The difficulty of this site is that it is neither wholly greasy nor wholly charged. The target, probable deoxycytidylate deaminase, offers a helical surface where nonpolar side chains sit among lysines, with polar loops alongside. A binder must bury the first, satisfy the second, and avoid stranding charge or polarity between them. Everything here, structures and binding effects alike, was computed; nothing was measured.

Target sequence: MTDNKEVMNIKDQKEIKKRDDVIGWDDLFMGIAFMAGTRSKDPCTQVGACIVDQHKRIVSVGYNGMPEGCHDDKFPWGKDPNDPLKNKHTFVCHAELNAILNRHGADIRGSTIFVSLFPCNQCAKLIIQSGLKEIVYYCDKHAEKPSTIASKMMLDAASIKYRVYVPEKKVILVDLAKKFVSLMTTSAEIEP

Starting binder: SDDEENIEIRKALFEILLGKVKILYRLERALRKTSSGKNRKSLEFAINIVEDGVVEVFLDLMSR

Co-folded model of the target and the binder:
């Protein structure tokens, strides 16, 4: 009995070929950064970051949140402009900081950070000192603020590349949105 | 306050996204039951429009 001859039919195997409609690297890594941001307890701004090495391996993920041991119930999430002790910006750790520190000692020199918002000037310092070489960002909505201008001045001087994320495939983003909605609701109303 | 406004905007964007995803699932189910013809083309057109809206709202929500 030589069933192997039918399995070795070259014509049948040639009709089965690799998939060309695969997610691109930028879509994958930015999608991971977006999903990491969904862990943030910040009611206003939820930012995620994903660090990827030169071999396309994900080294770490981070999101904005209070420092370890600083309970979310005891620290402010508001933005009181007149009282820094009632302003979240005084206490919160940014996604970039947390991603860099979450590397667990891995060498991230020459790696790329994917982040949803352009890094502020403090995170730019951390990116430079950590040895990261490239930033991929989705949104630069504060481009005219002095802190963002300072970020770009430092990144340029340090020869750190930064580029905007451009979504490559709509179907992938639709699938991410479906998953996000499913994970953020307990309703049975959402049926595929 | 600006904080309260942004929280309400995020809530509204999520509700809009949820609604669009529900509509998309309904259209996708209808498409699976439609073999060919003008009805199938109309469903594919509607799906494409809703998908564009899903992406737009999702990316706006993720960038806040």
């Amino acid at each position: 009995m030589t069933d192997n001859k039918e399995v070795m039919n070259i014509k049948d195997q040639k009709e089965i070929k690799k998939r060309d409609d695969v997610i691109g690297w930028d879509d994958l890594f930015m999608g991971i950064a977006f999903m990491a941001g969904t862990r943030s307890k910040d009611p206003c701004t939820q930012v995620g970051a994903c660090i990827v090495d030169q071999h396309k391996r994900i080294v770490s993920v981070g999101y904005n949140g209070m420092p370890e041991g600083c309970h979310d119930d005891k620290f402010p999430w508001g933005k009181d402009p007149n009282d820094p002790l009632k302003n979240k910006h005084t206490f919160v750790c940014h996604a970039e900081l947390n991603a860099i520190l979450n590397r667990h000692g891995a060498d991230i020199r020459g790696s790329t950070i994917f982040v949803s918002l352009f890094p502020c000037n403090q995170c730019a310092k951390l990116i430079i000192q950590s040895g990261l070489k490239e930033i991929v960002y989705y949104c630069d909505k504060h481009a005219e603020k002095p802190s963002t201008i300072a970020s770009k001045m430092m990144l340029d001087a340090a020869s750190i590349k930064y580029r905007v994320y451009v979504p490559e495939k709509k179907v992938i983003l639709v699938d991410l949105a479906k998953k996000f909605v499913s994970l953020m609701t307990t309703s049975a109303e959402i049926e595929p | 306050s600006d904080d309260e406004e942004n929280i309400e905007i995020r809530k509204a964007l999520f509700e809009i996204l949820l609604g669009k995803v529900k509509i998309l699932y309904r259209l996708e189910r209808a498409l699976r039951k439609t073999s060919s013809g003008k009805n199938r083309k109309s469903l594919e057109f509607a799906i494409n429009i809703v998908e564009d809206g899903v992406v737009e709202v999702f990316l706006d929500l993720m960038s806040r």

The binder laid two helices on the target. Helix 2 placed Leu59 and Met62 near the target's Phe34 and set Glu51 and Asp52 by its Lys170. Helix 1 ran from the target's Cys44 loop, past Phe180, to Lys178. This starting binder was the first reference.

### Design 1: positions 59 and 63

The edits were serine in place of Leu59 and glutamate in place of Ser63, both on helix 2. The interface with the target after these edits was predicted to be far less stable, and the reference stayed. Leu59 had packed against the target's Phe34, Tyr138 and Leu173, and Ser63 against Tyr138 and Cys139. The model could not place the new side chains reliably. Serine, small and polar, probably fills a greasy pocket poorly; the share owed to glutamate is unknown.

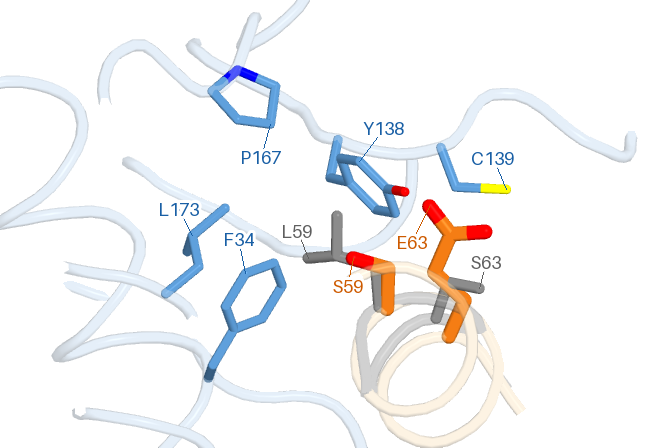
Serine in place of Leu59 and glutamate in place of Ser63 (old side chains gray, new ones orange), laid onto the earlier design's pose, with target residues Phe34, Tyr138, Cys139, Pro167 and Leu173 in blue. Dashes in these pictures mark polar contacts in a single prediction; the text counts only contacts that most of the models share.

### Design 2: positions 24 and 51

Glutamate replaced Leu24 on helix 1, and phenylalanine replaced Glu51 on helix 2. Together they were predicted to render the binder much less potent at binding the target, so neither was kept. Leu24 had rested on the target's Lys178; Glu51 had packed on Lys170 and Val174 and formed a salt bridge with Lys170. With no trustworthy placement for the new residues, the contacts do not settle which edit did the harm.

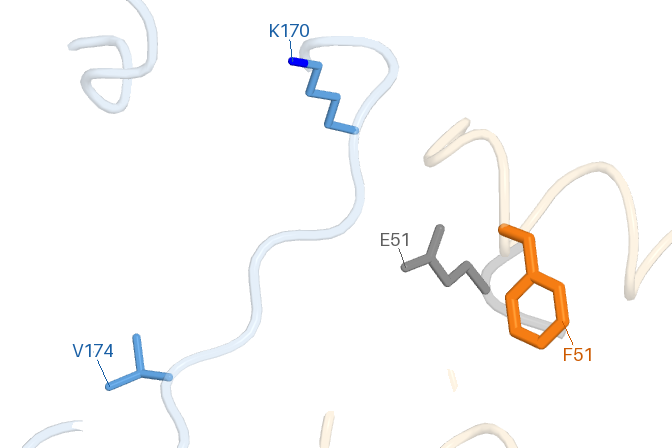
Phenylalanine in place of Glu51, with target residues Lys170 and Val174.

### Design 3: positions 24 and 51 again

This time glutamine replaced Leu24 and aspartate replaced Glu51. The edits were predicted to leave the binder's hold on the target far looser than the reference's, and they were dropped. The old contacts were those just described, and the new ones were again unresolved. Aspartate keeps the negative charge but is shorter, so it may reach the target's Lys170 less well. Glutamine changed at the same time, so the fault cannot be assigned.

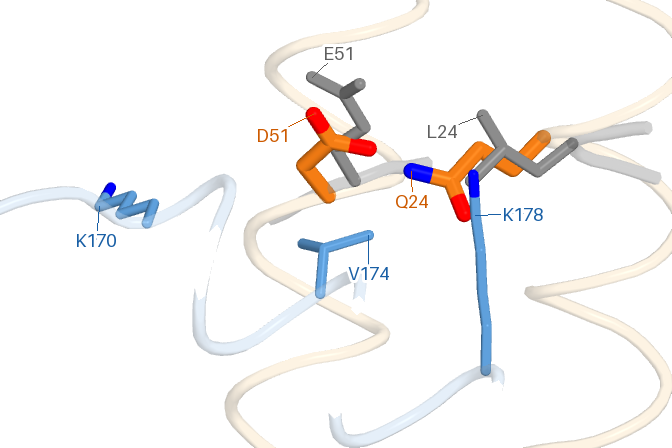
Aspartate in place of Glu51 and glutamine in place of Leu24, with target residues Lys170, Val174 and Lys178.

### Design 4: positions 29 and 62

Valine replaced Arg29 on helix 1, and isoleucine replaced Met62 on helix 2. The interface was predicted to be less stable, and the reference stood. The side chain of Arg29 had hydrogen-bonded to the backbone of the target's Glu191 and packed on Pro192; valine cannot form that hydrogen bond, a likely part of the loss. Met62 had packed on the target's Phe34 and Phe180. The model gave no dependable position for isoleucine, so its effect stays open.

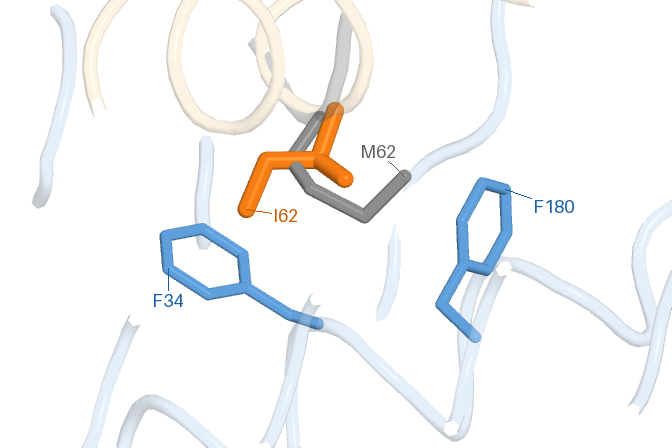
Isoleucine in place of Met62, laid onto the earlier design's pose, with target residues Phe34 and Phe180.

### Design 5: positions 22 and 59

Arginine replaced Lys22, and methionine replaced Leu59. The pair was predicted to render the binder less potent at binding the target and was not carried forward. Methionine kept Leu59's contacts with the target's Phe34, Tyr138 and Leu173 and added Tyr165. Lys22 had only grazed the target, and arginine made no lasting contact. Elsewhere, Leu18 lost its packing on the target's Ile190, and Arg29 its hydrogen bond to Glu191. Why those distant contacts went is not clear.

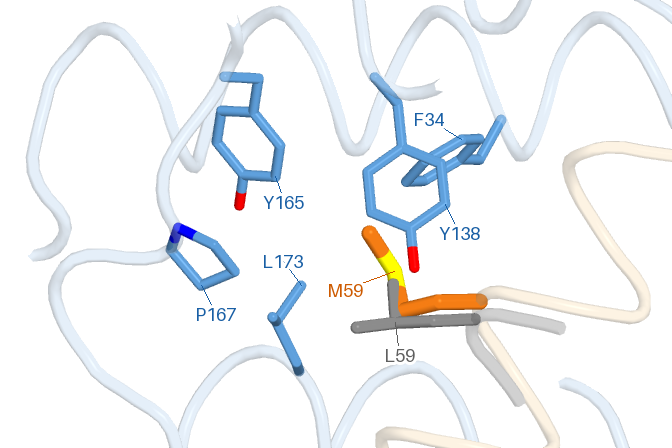
Methionine in place of Leu59, with target residues Phe34, Tyr138, Tyr165, Pro167 and Leu173.

### Design 6: positions 17, 55 and 62

Phenylalanine replaced Leu17, serine replaced Val55, and isoleucine replaced Met62. The hold on the target was predicted to be far looser than the reference's, and all three edits were set aside. Leu17 had packed on the target's Phe180 and Val181, Val55 on Lys170 and Leu173, and Met62 on Phe34 and Phe180. None of the replacements could be placed with confidence. Polar serine probably gave up nonpolar packing at position 55, but the three effects cannot be separated.

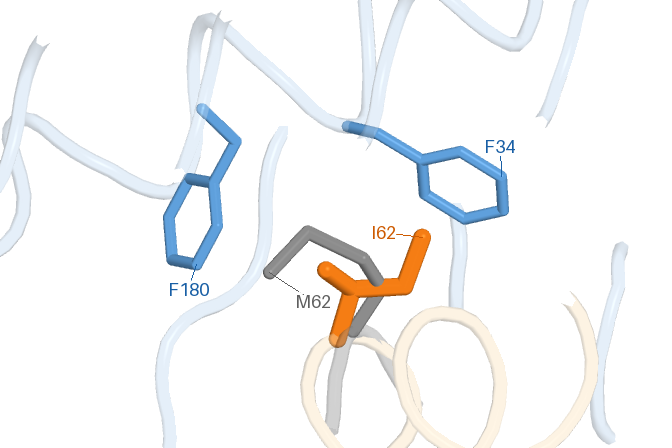
Isoleucine in place of Met62, laid onto the earlier design's pose, with target residues Phe34 and Phe180.

### Design 7: positions 10, 18 and 59

Valine replaced Arg10, lysine replaced Leu18, and histidine replaced Leu59. The interface was predicted to be more stable, and all three edits entered the reference. Val10 kept packing on the target's Cys44 but lost Arg10's contacts with Gln46. Lys18 gained a salt bridge with the target's Glu189, a natural match of opposite charges and perhaps part of the gain. His59 gave up Phe34 and Leu173 but packed on and hydrogen-bonded to Tyr138. No single edit can claim the improvement.

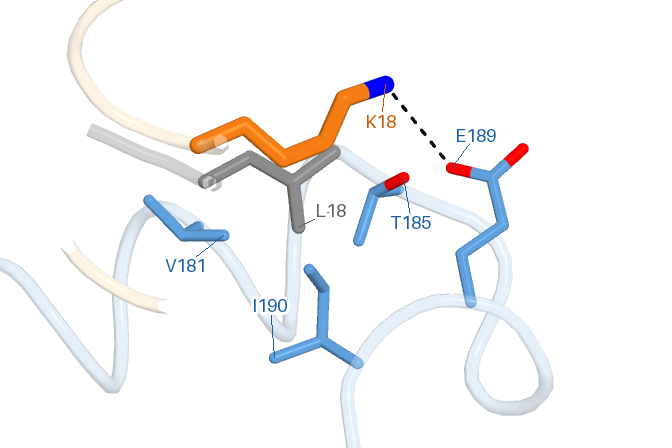
Lysine in place of Leu18, with target residues Val181, Thr185, Glu189 and Ile190.

### Design 8: positions 52, 54 and 63

Asparagine replaced Asp52, isoleucine replaced Val54, and proline replaced Ser63. These edits were predicted to render the binder less potent at binding the target, and the reference held. Asn52 kept a hydrogen bond to the target's Lys170 but, being uncharged, lost the salt bridge, which may have cost affinity. Pro63 gained packing on Val47, Ser116 and Leu117 while losing Ser63's backbone hydrogen bond to Lys141. Ile54 changed little, and His59 lost its hydrogen bond to Tyr138.

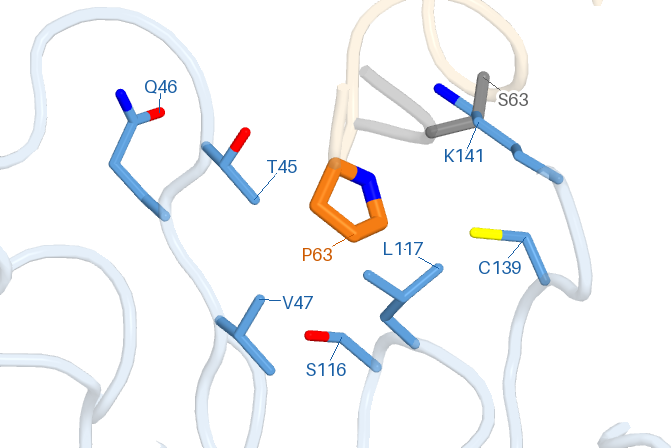
Proline in place of Ser63, with target residues Thr45, Gln46, Val47, Ser116, Leu117, Cys139 and Lys141.

### Design 9: positions 6 and 25

Glutamate replaced Asn6, and arginine replaced Tyr25, both on helix 1. The pair was predicted to leave the binder's hold far looser, and neither edit was kept. Tyr25 had packed on the target's Lys178, Ile190, Glu191 and Pro192, while Asn6 had only brushed Cys44 and Lys79. The new contacts were unresolved. Arginine would bring positive charge towards the target's positive Lys178, a plausible but unproven cause.

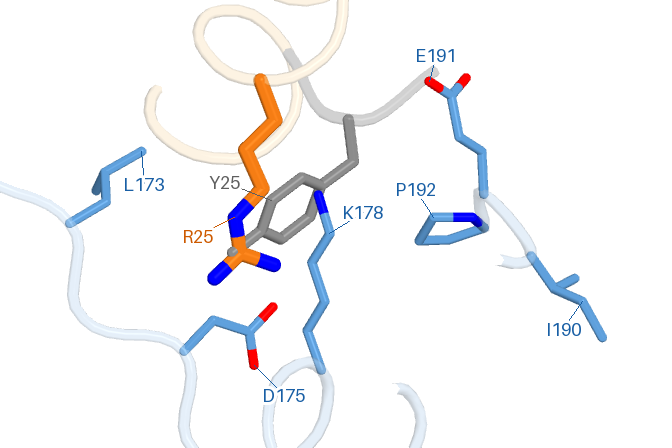
Arginine in place of Tyr25, with target residues Leu173, Asp175, Lys178, Ile190, Glu191 and Pro192.

### Design 10: positions 25 and 48

Arginine again replaced Tyr25, now alongside aspartate in place of Asn48 on helix 2. The interface was predicted to be far less stable, and the reference was unchanged. Asn48 had hydrogen-bonded to the target's Lys170. Aspartate should in principle suit a lysine, yet no reliable placement emerged for either edit. The like-charge concern between Arg25 and the target's Lys178 applies here too, though once more the arginine was not tested alone.

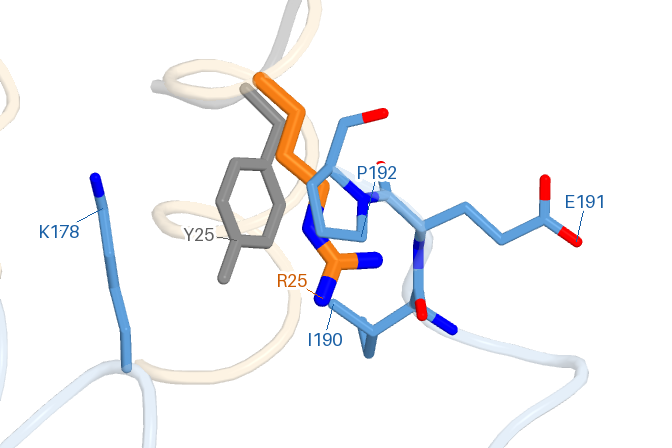
Arginine in place of Tyr25, laid onto the earlier design's pose, with target residues Lys178, Ile190, Glu191 and Pro192.

### Design 11: positions 10, 29 and 51

Isoleucine replaced Val10, serine replaced Arg29, and leucine replaced Glu51. Together they were predicted to render the binder much less potent at binding the target, and all were discarded. Val10 had packed on the target's Cys44, Arg29 had reached Glu191 and Pro192, and Glu51 had paired with Lys170 and packed on Val174. Serine is too short to replace arginine's reach, a possible contributor. The replacements could not be placed confidently, so the rest is unexplained.

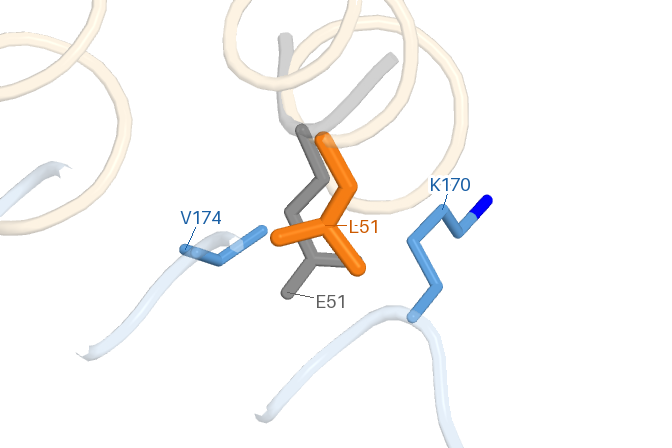
Leucine in place of Glu51, with target residues Lys170 and Val174.

### Design 12: positions 21 and 25

Methionine replaced Val21, and glutamate replaced Tyr25. The hold on the target was predicted to be tighter, and both edits joined the reference. Met21 kept Val21's packing on the target's Lys178 and added Ala177. Glu25 exchanged Tyr25's broad packing on Lys178, Ile190, Glu191 and Pro192 for a salt bridge with Lys178. Opposite charges probably helped, in keeping with the arginine results at this position, but methionine may share the credit.

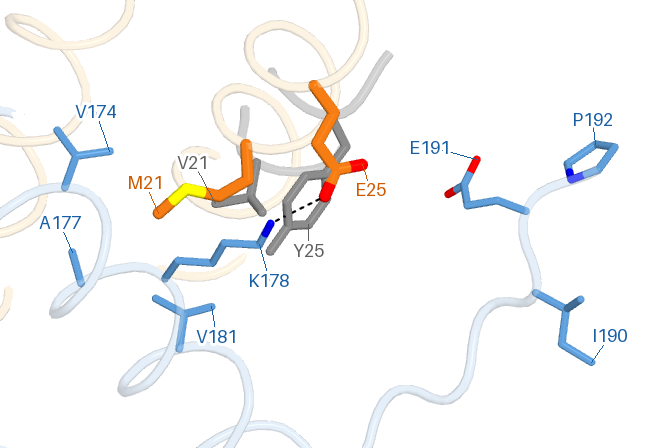
Glutamate in place of Tyr25 and methionine in place of Val21, with target residues Val174, Ala177, Lys178, Val181, Ile190, Glu191 and Pro192.

### Design 13: positions 58 and 62

Tyrosine replaced Phe58, and lysine replaced Met62, both on helix 2. The interface was predicted to be far less stable, and the reference remained. Phe58 had packed on the target's Phe34, Tyr138, Leu173, Ala177 and Phe180; Met62 shared Phe34, Tyr138 and Phe180. Neither new side chain settled into a credible position. Adding a hydroxyl and a positive charge to such a nonpolar cluster is a likely problem, though the two edits were not separated.

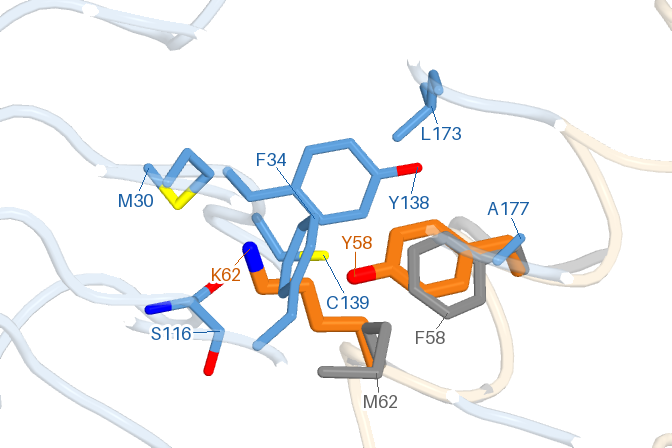
Tyrosine in place of Phe58 and lysine in place of Met62, laid onto the earlier design's pose, with target residues Met30, Phe34, Ser116, Tyr138, Cys139, Leu173 and Ala177.

### Design 14: positions 22 and 55

Tyrosine replaced both Lys22 and Val55. The edits were predicted to render the binder much less potent at binding the target, and neither was retained. Position 22 had no lasting contact before or after. Tyr55 kept Val55's packing on the target's Leu173 but lost Lys170, and Glu51 lost its salt bridge with that same lysine. Tyrosine's bulk may have disturbed the area, which makes position 55 the likelier culprit, not a proven one.

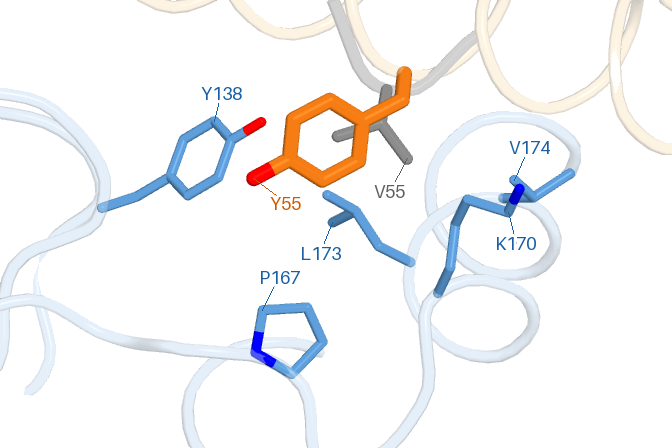
Tyrosine in place of Val55, with target residues Tyr138, Pro167, Lys170, Leu173 and Val174.

### Design 15: positions 51 and 54

Methionine replaced Glu51, and isoleucine replaced Val54. The binder's hold on the target was predicted to be tighter, and both edits were carried forward. Met51 gave up the salt bridge with the target's Lys170, kept packing on Lys170 and Val174, and added Val171. Ile54 stayed on Val174. Nonpolar methionine plausibly suits the two valines, but phenylalanine and leucine at position 51 had fared badly in other company, so greasiness alone is not a full explanation.

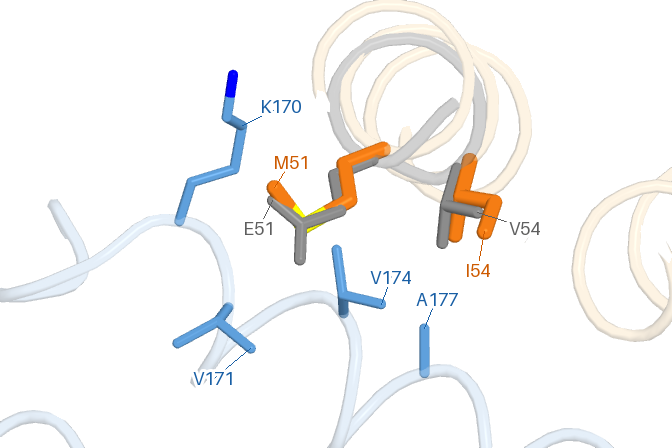
Methionine in place of Glu51 and isoleucine in place of Val54, with target residues Lys170, Val171, Val174 and Ala177.

### Design 16: positions 55 and 63

Lysine replaced Val55, and threonine replaced Ser63. The interface was predicted to be far less stable, and the reference was kept. Lys55 still packed on the target's Leu173 but lost Val55's contact with Lys170; two positive charges close together probably disfavor each other. Thr63 kept Cys139 and gained Leu117 and Lys141, so its own contacts offer no reason for the decline.

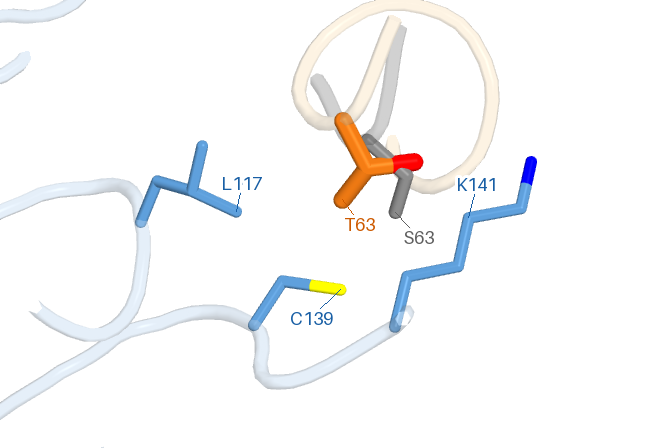
Threonine in place of Ser63, with target residues Leu117, Cys139 and Lys141.

### Design 17: positions 6, 61 and 62

Histidine replaced Asn6 and Leu61, and leucine replaced Met62. The edits were predicted to render the binder less potent at binding the target, and none was adopted. His6 made only a faint contact with the target's Cys44, where Asn6 had packed. His61 gained a hydrogen bond to Gln46, and Leu62 kept Met62's three partners. Phe14 lost Val181, and Val55 lost Lys170. The new hydrogen bond evidently did not compensate, but the contacts do not show which edit mattered most.

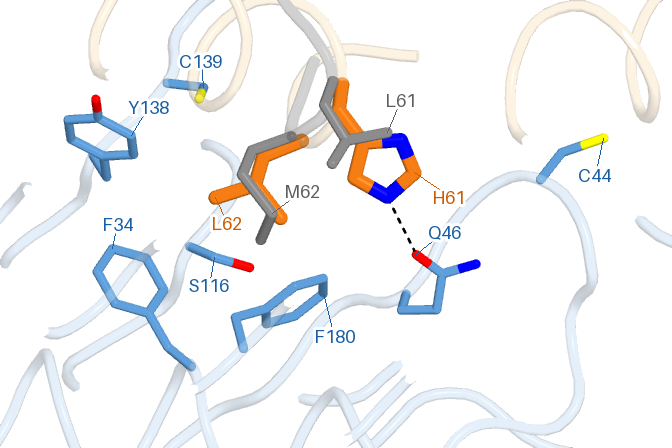
Leucine in place of Met62 and histidine in place of Leu61, with target residues Phe34, Cys44, Gln46, Ser116, Tyr138, Cys139 and Phe180.

### The final design

The best design was the reference set by design 15. It carries Val10, Lys18, Met21, Glu25, Met51, Ile54 and His59, and was predicted to bind far better than the starting binder, with a confidently modelled interface.

Final binder: SDDEENIEIVKALFEILKGKMKILERLERALRKTSSGKNRKSLEFAINIVMDGIVEVFHDLMSR

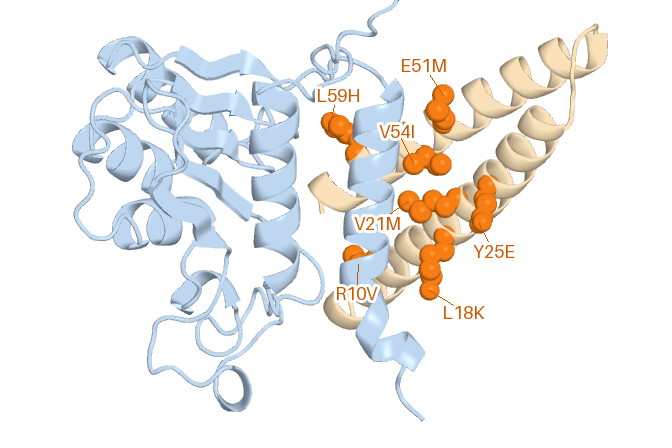
The whole final complex, with the target in pale blue, the binder in pale orange, and the side chains that differ from the start as orange spheres.

### What this target wants from a binder

The predictions favor a nonpolar core on helix 2. Phe58 and Met62 cover the target's Phe34, Tyr138 and Phe180, and every replacement tried at either position came out worse, always in company. Val55, beside Lys170 and Leu173, seems to want a modest nonpolar side chain: serine, tyrosine and lysine all accompanied large losses. Position 59 accepted histidine beside Tyr138, while serine and methionine appeared in weaker designs.

Around that core, charge should answer charge. Lys18 faces the target's Glu189, and Asp52 faces Lys170. At position 25, near Lys178, glutamate appeared in a better design and arginine in two much worse ones. Position 51 favors methionine over the target's valines, although the reason it outdid other nonpolar residues is unresolved.

What to avoid, on these predictions, is polarity or charge within the greasy cluster, positive charge beside the target's lysines, and changes to Asn6 or Ser63, where no replacement tried was part of an improvement. Because edits were always made together, these are leanings to test one at a time.